Our target is a pentapeptide repeat-containing protein from Chloroflexota.

Target sequence: MPSPRAGCRQDSDFVHPYVEAVTMQFTQNELYMLVNLSSGPLWLVGADLSGARLSRANLRGADLALCNLQNADLRGADLEGASLRGANLTGADLRNANLKGVTLDGATLENTRLHGAVMPDGSVVG

Starting nanobody, numbered sequentially along the chain: QVQLQESGGGLVQAGGSLRLSCAASGSVSSRAYMGWYRQAPGKQREFVAISLPSDSIYAGSVKGRFTISRDNAKNTVYLQMNSLEPEDTAVYYCNVFQGGRRYWGQGTQVTVSA

The predicted pose of the binder on its target:
């Protein structure tokens, strides 16, 4: 059962009533089922996963090419061998993620957080 | 474009069985996710089952009673529903996900009488 988000209203300092909605094609519950109940690598090419909560998710070998992962929480996720070709990772949190062997050709990494991540070549971001 | 047509719904007594079919037209990858959702009156649409290329995932409420299967040559997904209960009464919708898009059928009514 997901926890309620009580007390998390930290956007009160912004006087911008027109925040662009981040639209995700899967509910968070559907993502949890796909990630945690699938026995093989996921095929999610082109999916809108903006803002998805995927911390510590097992995404080994997943095909995430062309995905929208803007502002996604991927802290500690295991992405070893996944494809992120052409993916939009703007603002995503990849701290401590395992990106060993990941394909990133054409991916957008502006404002991503990478501290502690294992990069595709196996090096660790310090 | 993918168009989906469900069939196999109907009225059945509790304890009975039904088999739903969903035929997809158009180009559907063997890697596509094909599945079933349902919506009872006054409730939100809920997940029932999904067929992945090498696996199947079920909602807890139907596990052990429902079986999803897939015929890629016919672009068709099936839902075998056994031990039906009145709480299974809903419109059942086929869903396909591929290429960043979700496609929905029009639904087929399943009614389980006590």
């Amino acid at each position: 059962m997901p926890s309620p988000r009580a007390g998390c209203r930290q956007d009160s300092d912004f006087v911008h009533p027109y925040v662009e909605a981040v639209t995700m094609q899967f509910t968070q519950n559907e993502l949890y089922m796909l990630v945690n109940l699938s026995s093989g690598p996921l095929w999610l090419v082109g999916a809108d996963l903006s803002g998805a909560r995927l911390s510590r998710a097992n995404l080994r070998g997943a095909d995430l090419a062309l995905c929208n992962l803007q502002n996604a929480d991927l802290r500690g996720a295991d992405l070893e061998g996944a494809s992120l070709r052409g993916a939009n990772l703007t603002g995503a949190d990849l701290r401590n993620a395992n990106l060993k062997g990941v394909t990133l050709d054409g991916a957008t990494l502006e404002n991503t957080r990478l501290h502690g991540a294992v990069m595709p070549d196996g090096s660790v971001v310090g | 474009q993918v168009q989906l047509q469900e069939s196999g719904g109907g009225l059945v007594q509790a304890g009975g069985s039904l088999r739903l079919s969903c035929a997809a037209s158009g180009s559907v990858s063997s890697r596509a996710y094909m599945g079933w959702y349902r919506q009872a009156p006054g409730k939100q649409r809920e997940f029932v089952a999904i067929s992945l290329p090498s696996d199947s995932i079920y909602a807890g409420s139907v596990k052990g009673r429902f079986t999803i299967s897939r015929d890629n040559a016919k672009n068709t997904v099936y839902l075998q529903m056994n031990s039906l209960e009145p709480e299974d009464t809903a419109v059942y919708y086929c869903n396909v996900f591929q290429g960043g898009r979700r496609y929905w059928g029009q639904g087929t009514q399943v009614t389980v009488s006590a």

Every structure and outcome here is a computed view of the interface, and none comes from a laboratory measurement.

## Mutant 1: D55Y/G99M

Carrying D55Y/G99M, the nanobody probably binds about as well as the starting design, our first template. In CDR2, D55 hydrogen-bonds to the target's S39. Tyrosine keeps the bond to that backbone, adds one to S38 and rests against both serines. In CDR3, methionine leans on the target's W43 and V45, which glycine only grazes. The extra contact brings no net predicted benefit, so we keep neither swap.

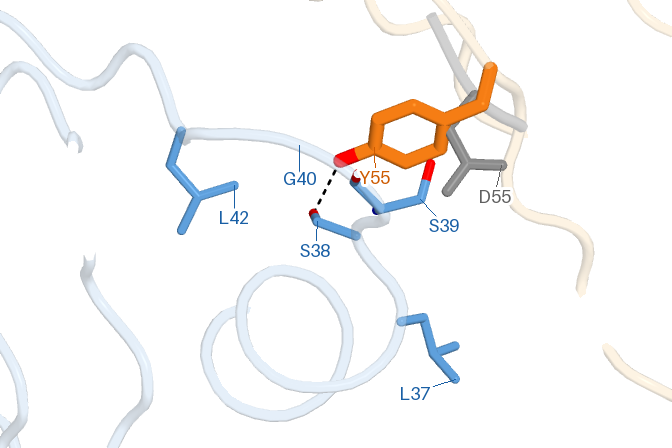
D55Y beside target residues L37 to G40 and L42, with the old side chain gray, the new one orange and the target's residues blue. Each close-up shows one of several predicted models, with close polar atoms joined by dashes; the text goes by what most predictions agree on, which may be fewer bonds.

## Mutant 2: R102M

The R102M variant is predicted to gain affinity for the target. In CDR3, R102 lies against the target's F26, hydrogen-bonds to the backbone of Q25 and forms a salt bridge with E30. Methionine gives up both polar links and settles against Q25 and F26. The binder's R31 also loses a salt bridge to the target's D63, and around the target's E30 a hydrogen bond from framework Y37 goes while a contact from F47 appears. I infer that an uncharged, flexible chain suits the spot beside F26 well enough to outweigh these losses. This becomes the template.

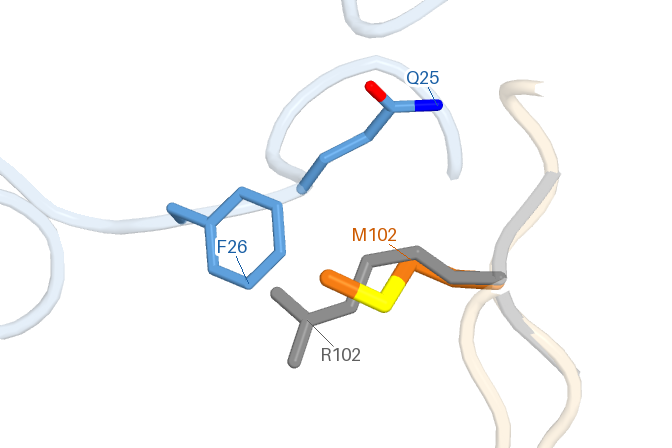
R102M with the target's Q25 and F26, the old binder laid onto the new pose.

## Mutant 3: R31L/F97I

Under R31L/F97I, the predicted affinity falls steeply. In the template, R31 of CDR1 lies against the target's W43, while F97 of CDR3 sits among the target's F26, L44 and A47. The mutant cannot be placed reliably on the target. Both replacements are hydrophobic, so that property alone seems insufficient, though this pair cannot tell us which swap is responsible.

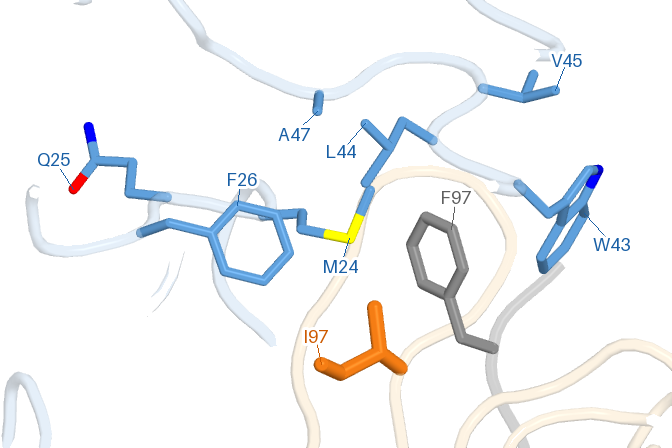
F97I with target residues including F26, L44 and A47.

## Mutant 4: F97Y

In this model, F97Y appears to leave the binder no better or worse at binding. Tyrosine keeps the ring against the target's F26 and L44, trades A47 for Q25, and hydrogen-bonds to the backbone of L44 and V45. The binder's R31 also regains its salt bridge to the target's D63. Perhaps the new bonds merely repay the cost of taking a hydroxyl out of water. We stay with phenylalanine.

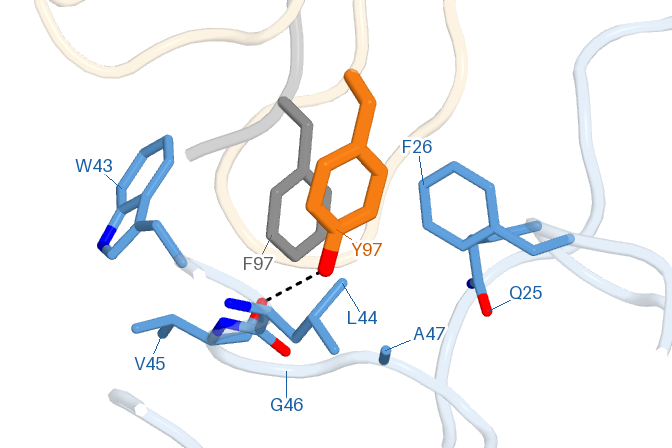
F97Y with the target's Q25, F26 and W43 to A47.

## Mutant 5: Y33E

Carrying Y33E, the binder is probably far weaker than the template. Y33, in CDR1, rests against the target's W43 and L44 and hydrogen-bonds to the W43 backbone. With glutamate, no dependable binding arrangement emerges. The likely problem is that we lose a broad ring and put a negative charge in largely hydrophobic surroundings.

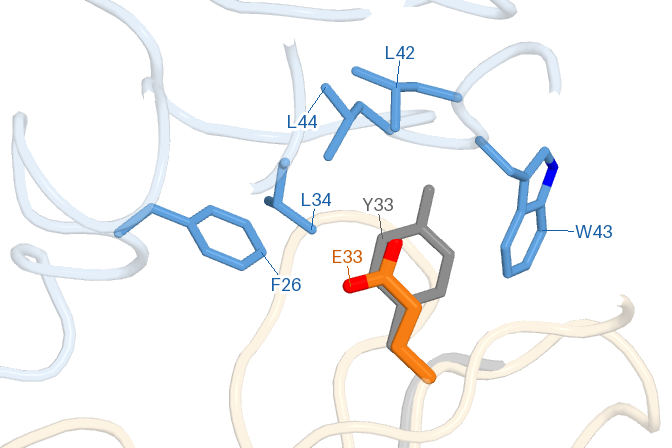
Y33E near the target's F26, L34, W43 and L44, the variant laid onto the earlier design's pose.

## Mutant 6: Y33I/I57Y

The Y33I/I57Y variant is expected to lose a great deal of affinity. Isoleucine at 33 touches the target's F26 and L34, but gives up W43 and L44, including the backbone hydrogen bond. In CDR2, I57 spans the target's L34, L37 and S38, whereas tyrosine reaches only L37. New contacts elsewhere, such as the binder's S29 against the target's W43, evidently do not compensate. Either swap could contribute, and we discard both.

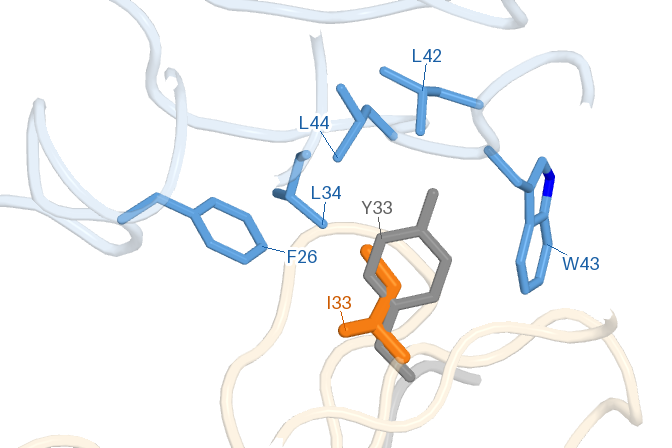
Y33I with the target's F26, L34 and L42 to L44.

## Mutant 7: Y33H/F97K

Under Y33H/F97K, the computed affinity moves downward. Histidine keeps the hydrogen bond to the target's W43 backbone, but now lies against F26 and L34. Lysine leaves the target's L44 and A47, runs along Q25 and F26, and forms a salt bridge with E30. The binder shifts, and its G100 loses its hydrogen bonds to the target's Q25 and V45 as others form nearby. A salt bridge seems poor compensation for replacing both large rings, so the template stands.

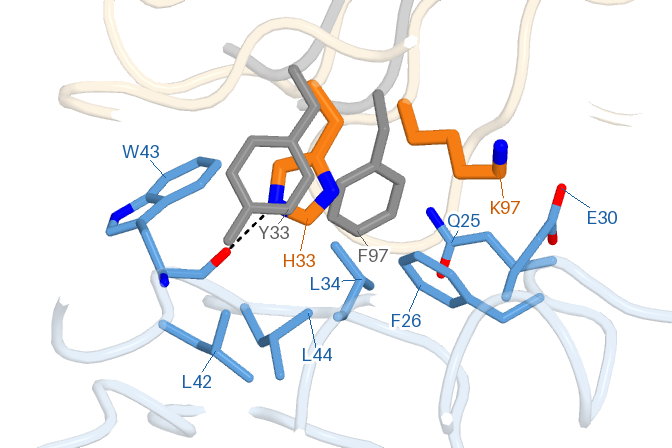
Y33H/F97K with target residues including F26, E30, L34, W43 and L44.

## Mutant 8: D55K/G100T

In this model, D55K/G100T appears to leave the binder much worse at binding. The template's D55 hydrogen-bonds to the target's S39, and the backbone of G100, in CDR3, bonds to the target's Q25 and the V45 backbone. The mutant has no trustworthy placement. Lysine cannot accept hydrogen bonds as aspartate does, and threonine may crowd a close backbone approach, but we cannot separate the two effects.

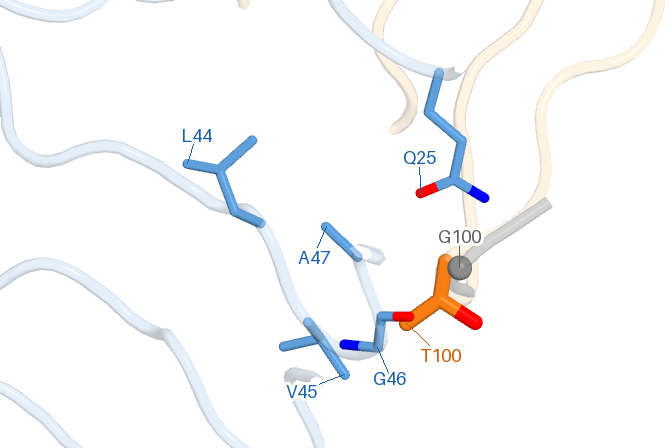
G100T near the target's Q25 and L44 to A47, the variant laid onto the earlier design's pose.

## Mutant 9: Q98V

Carrying Q98V, the nanobody is probably a weaker binder than the template. Both side chains at this CDR3 position lie against the target's W43, and the mutant even restores the hydrogen bond from the binder's Y37 to the target's E30. The contacts do not explain the drop, and we retain glutamine.

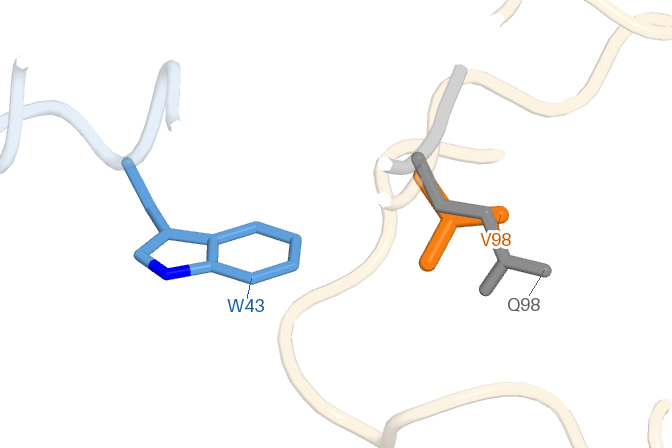
Q98V beside the target's W43.

## Mutant 10: S54G/G99R

The S54G/G99R variant is predicted to gain affinity. Position 54, in CDR2, only brushes the target's S39, before and after. Arginine at 99 lies against the target's W43, which glycine scarcely reaches, and the binder's S29 joins it there. Covering that tryptophan may help, although methionine at 99 also did so in mutant 1 without a net gain. Glycine at 54 might instead ease the CDR2 turn. We carry both swaps into the new template.

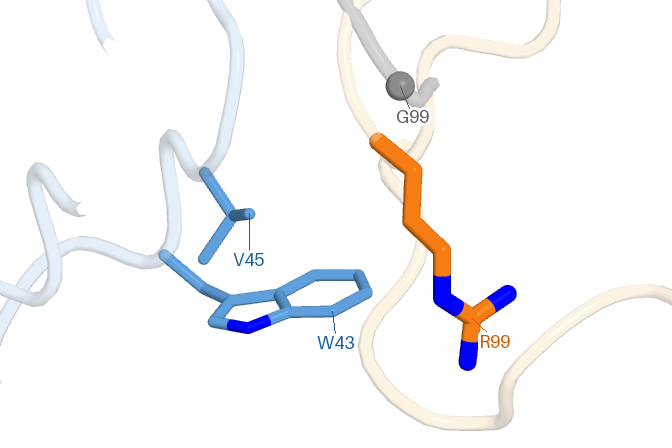
G99R with the target's W43 and V45.

## Mutant 11: L52I/I57M

Under L52I/I57M, the predicted affinity moves upward. Both positions are in CDR2, facing the target's helix. L52 only skims the target's L34, S38 and L42, whereas isoleucine makes firm contact with L34. Methionine at 57 keeps the contacts that isoleucine has here with the target's M33, L34 and L37, and adds S38. The chemistry stays hydrophobic, so I suspect a better fit of shapes, to which either swap may contribute. This pair gives us the next template.

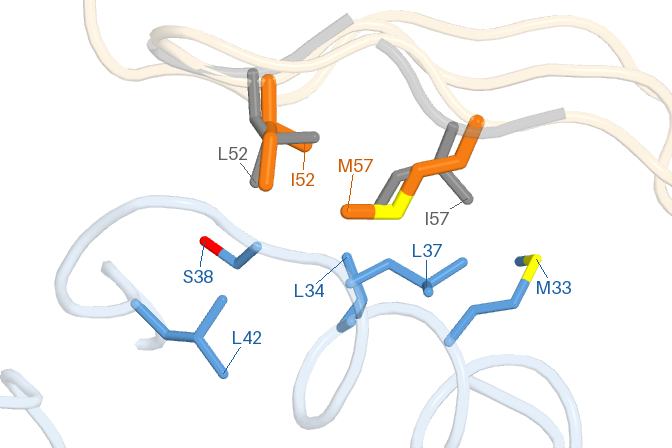
L52I/I57M with the target's M33, L34, L37, S38 and L42.

## Mutant 12: Y58R

In this model, Y58R appears to leave the binder worse at binding the target. This CDR2 position hardly reaches the target's M33 as either tyrosine or arginine, so the contacts offer no explanation. Tyrosine may support the nanobody's own structure, and we keep it.

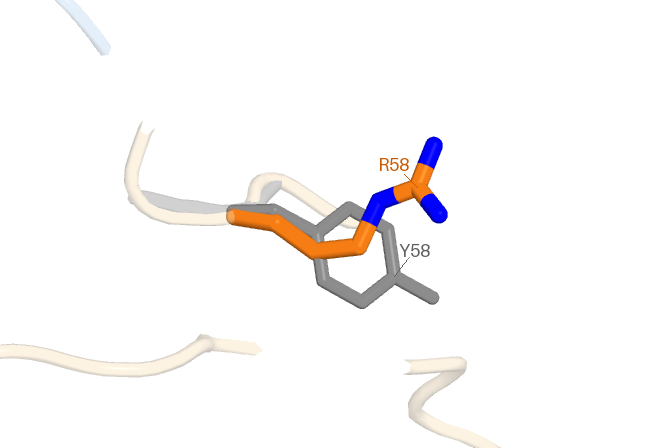
Y58R, with no target residue close enough to be drawn.

## Mutant 13: Y33I/G54L

Carrying Y33I/G54L, the binder is probably weaker than the template. Here Y33 touches the target's F26, L34 and L44 and hydrogen-bonds to the W43 backbone. Isoleucine holds only F26 and L34. Leucine at 54 remains at the fringe of the target's S39, while the binder's I52 comes away from L34 and its D55 sits less snugly against S39. The result fits a need for tyrosine's reach and hydroxyl, though G54L may share the blame.

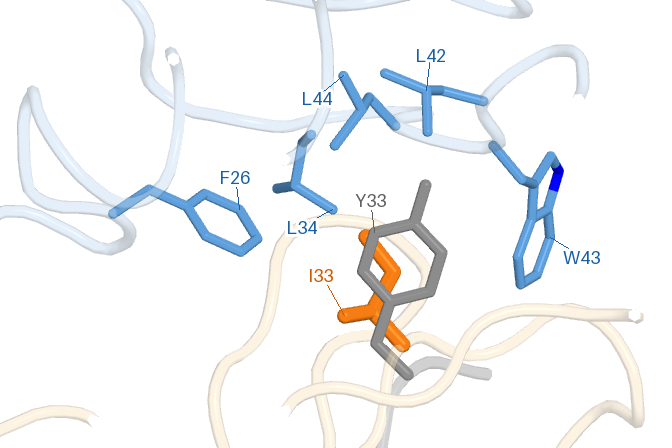
Y33I among the target's F26, L34, L42, W43 and L44.

## Mutant 14: G100W/R101N

The G100W/R101N variant is expected to lose much of its affinity. In the template's CDR3, R101 makes only glancing contact with the target's Q25, while G100 ties its backbone to Q25 and V45. The model finds no convincing complex for the mutant. I suspect that tryptophan is too bulky for this close approach, but R101N may also matter.

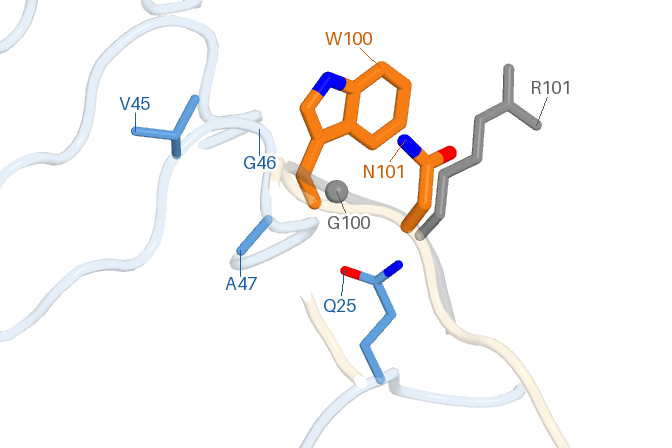
G100W/R101N near the target's Q25 and V45 to A47, the variant laid onto the earlier design's pose.

## Mutant 15: R31T/I52V

Under R31T/I52V, the modelled affinity drops sharply. The template's R31 rests against the target's W43, and its I52 against L34. With both shortened, the binder's position becomes uncertain. Lost reach at either site could be the cause. Both mutants that replace R31 fare badly, but each carries a second swap.

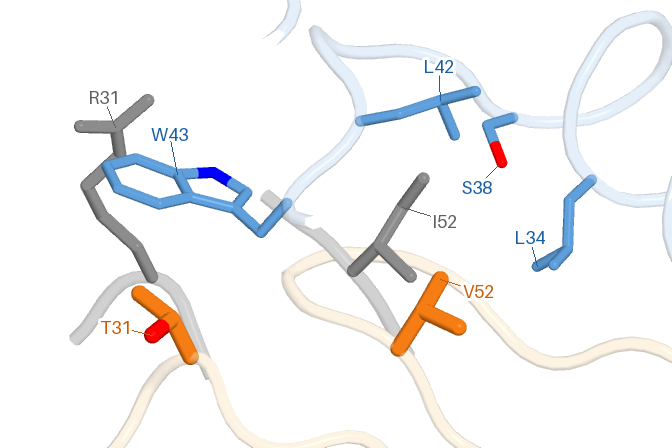
R31T/I52V with the target's L34, S38, L42 and W43.

## Mutant 16: F97I

In this model, F97I alone appears to leave the binder far worse at binding. Phenylalanine fills the space among the target's F26, L44 and A47, and isoleucine yields no reliable complex. This swap could therefore account for mutant 3 without R31L, although the template has since changed. Because tyrosine is tolerated, I infer that the site needs a flat aromatic ring.

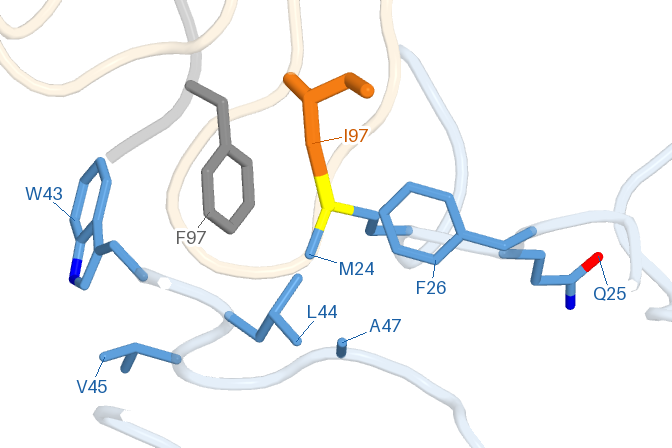
F97I among the target's M24 to F26, W43 to V45 and A47.

## Mutant 17: R99L

Carrying R99L, the nanobody probably binds no differently from the template. Leucine keeps arginine's contact with the target's W43 and adds V45. The positive charge therefore seems dispensable, and a hydrocarbon chain against the tryptophan serves about as well. Arginine stays.

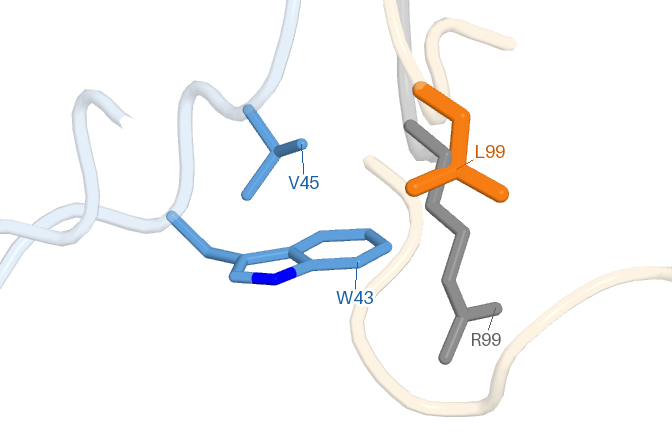
R99L with the target's W43 and V45.

## Mutant 18: S29F

The S29F variant is predicted to keep roughly the template's affinity. Serine at this CDR1 position already touches the target's W43, and phenylalanine finds no additional partner. With several binder residues around that tryptophan, another ring may have little to add. We keep serine.

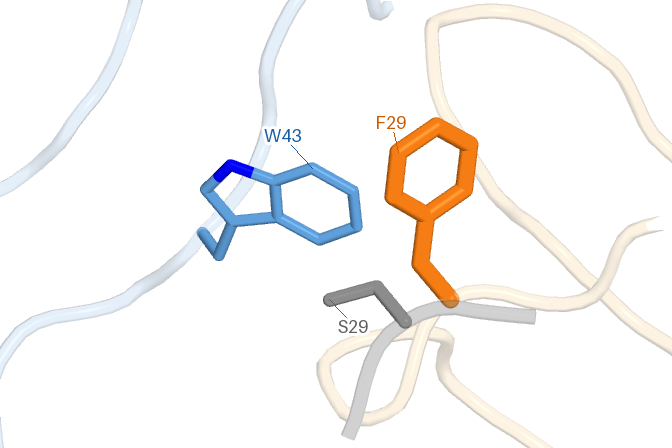
S29F beside the target's W43.

## Mutant 19: G100P

Under G100P, the computed affinity falls a long way. Glycine's backbone hydrogen-bonds to the target's Q25 and V45, and with proline the model cannot settle on a bound arrangement. Proline lacks a backbone NH and restricts the loop's shape. Together with the threonine and tryptophan mutants, this suggests that the position needs glycine's small size and flexibility.

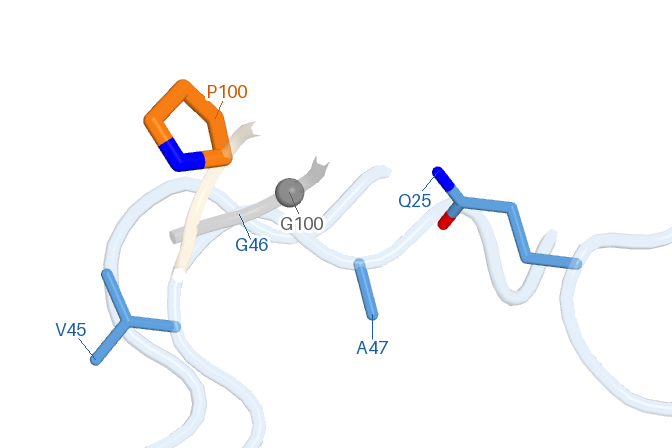
G100P near the target's Q25 and V45 to A47, the variant laid onto the earlier design's pose.

## What the predictions favor

The best design is mutant 11, which carries L52I/S54G/I57M/G99R/R102M. It has a confidently modelled interface and is predicted to bind far better than the starting nanobody.

Final sequence: QVQLQESGGGLVQAGGSLRLSCAASGSVSSRAYMGWYRQAPGKQREFVAISIPGDSMYAGSVKGRFTISRDNAKNTVYLQMNSLEPEDTAVYYCNVFQRGRMYWGQGTQVTVSA

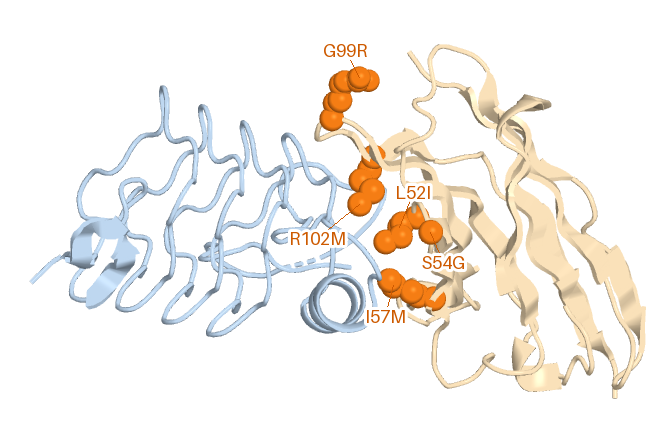
The whole final complex, with the target pale blue, the binder pale orange and the side chains that differ from the start as orange spheres.

The predictions favor a binder that covers the target's hydrophobic helix and loops while hydrogen-bonding to exposed backbone. At the center, they call for an aromatic ring at binder position 97, against the target's F26 and L44, and tyrosine at 33, which also bonds to the W43 backbone. Glycine at 100 brings CDR3 close to the target's Q25 and V45, and uncharged methionine at 102 is preferred to arginine beside F26.

Along the target's helix, the favored pair is the binder's I52 and M57, with framework Y37 and F47 meeting the target's E30 and D55 bonding to its S38 and S39. Around the target's W43, the predictions support keeping Q98 and, less certainly, R31, while positions 29 and 99 allow some variety. Glycine at 54 and tyrosine at 58 are worth keeping despite their minimal contact.

The changes to avoid, on these predictions, are replacing the large rings at 33 and 97 with aliphatic or charged side chains, putting any side chain at 100, and adding a salt bridge or hydrogen bond at the expense of hydrophobic fit.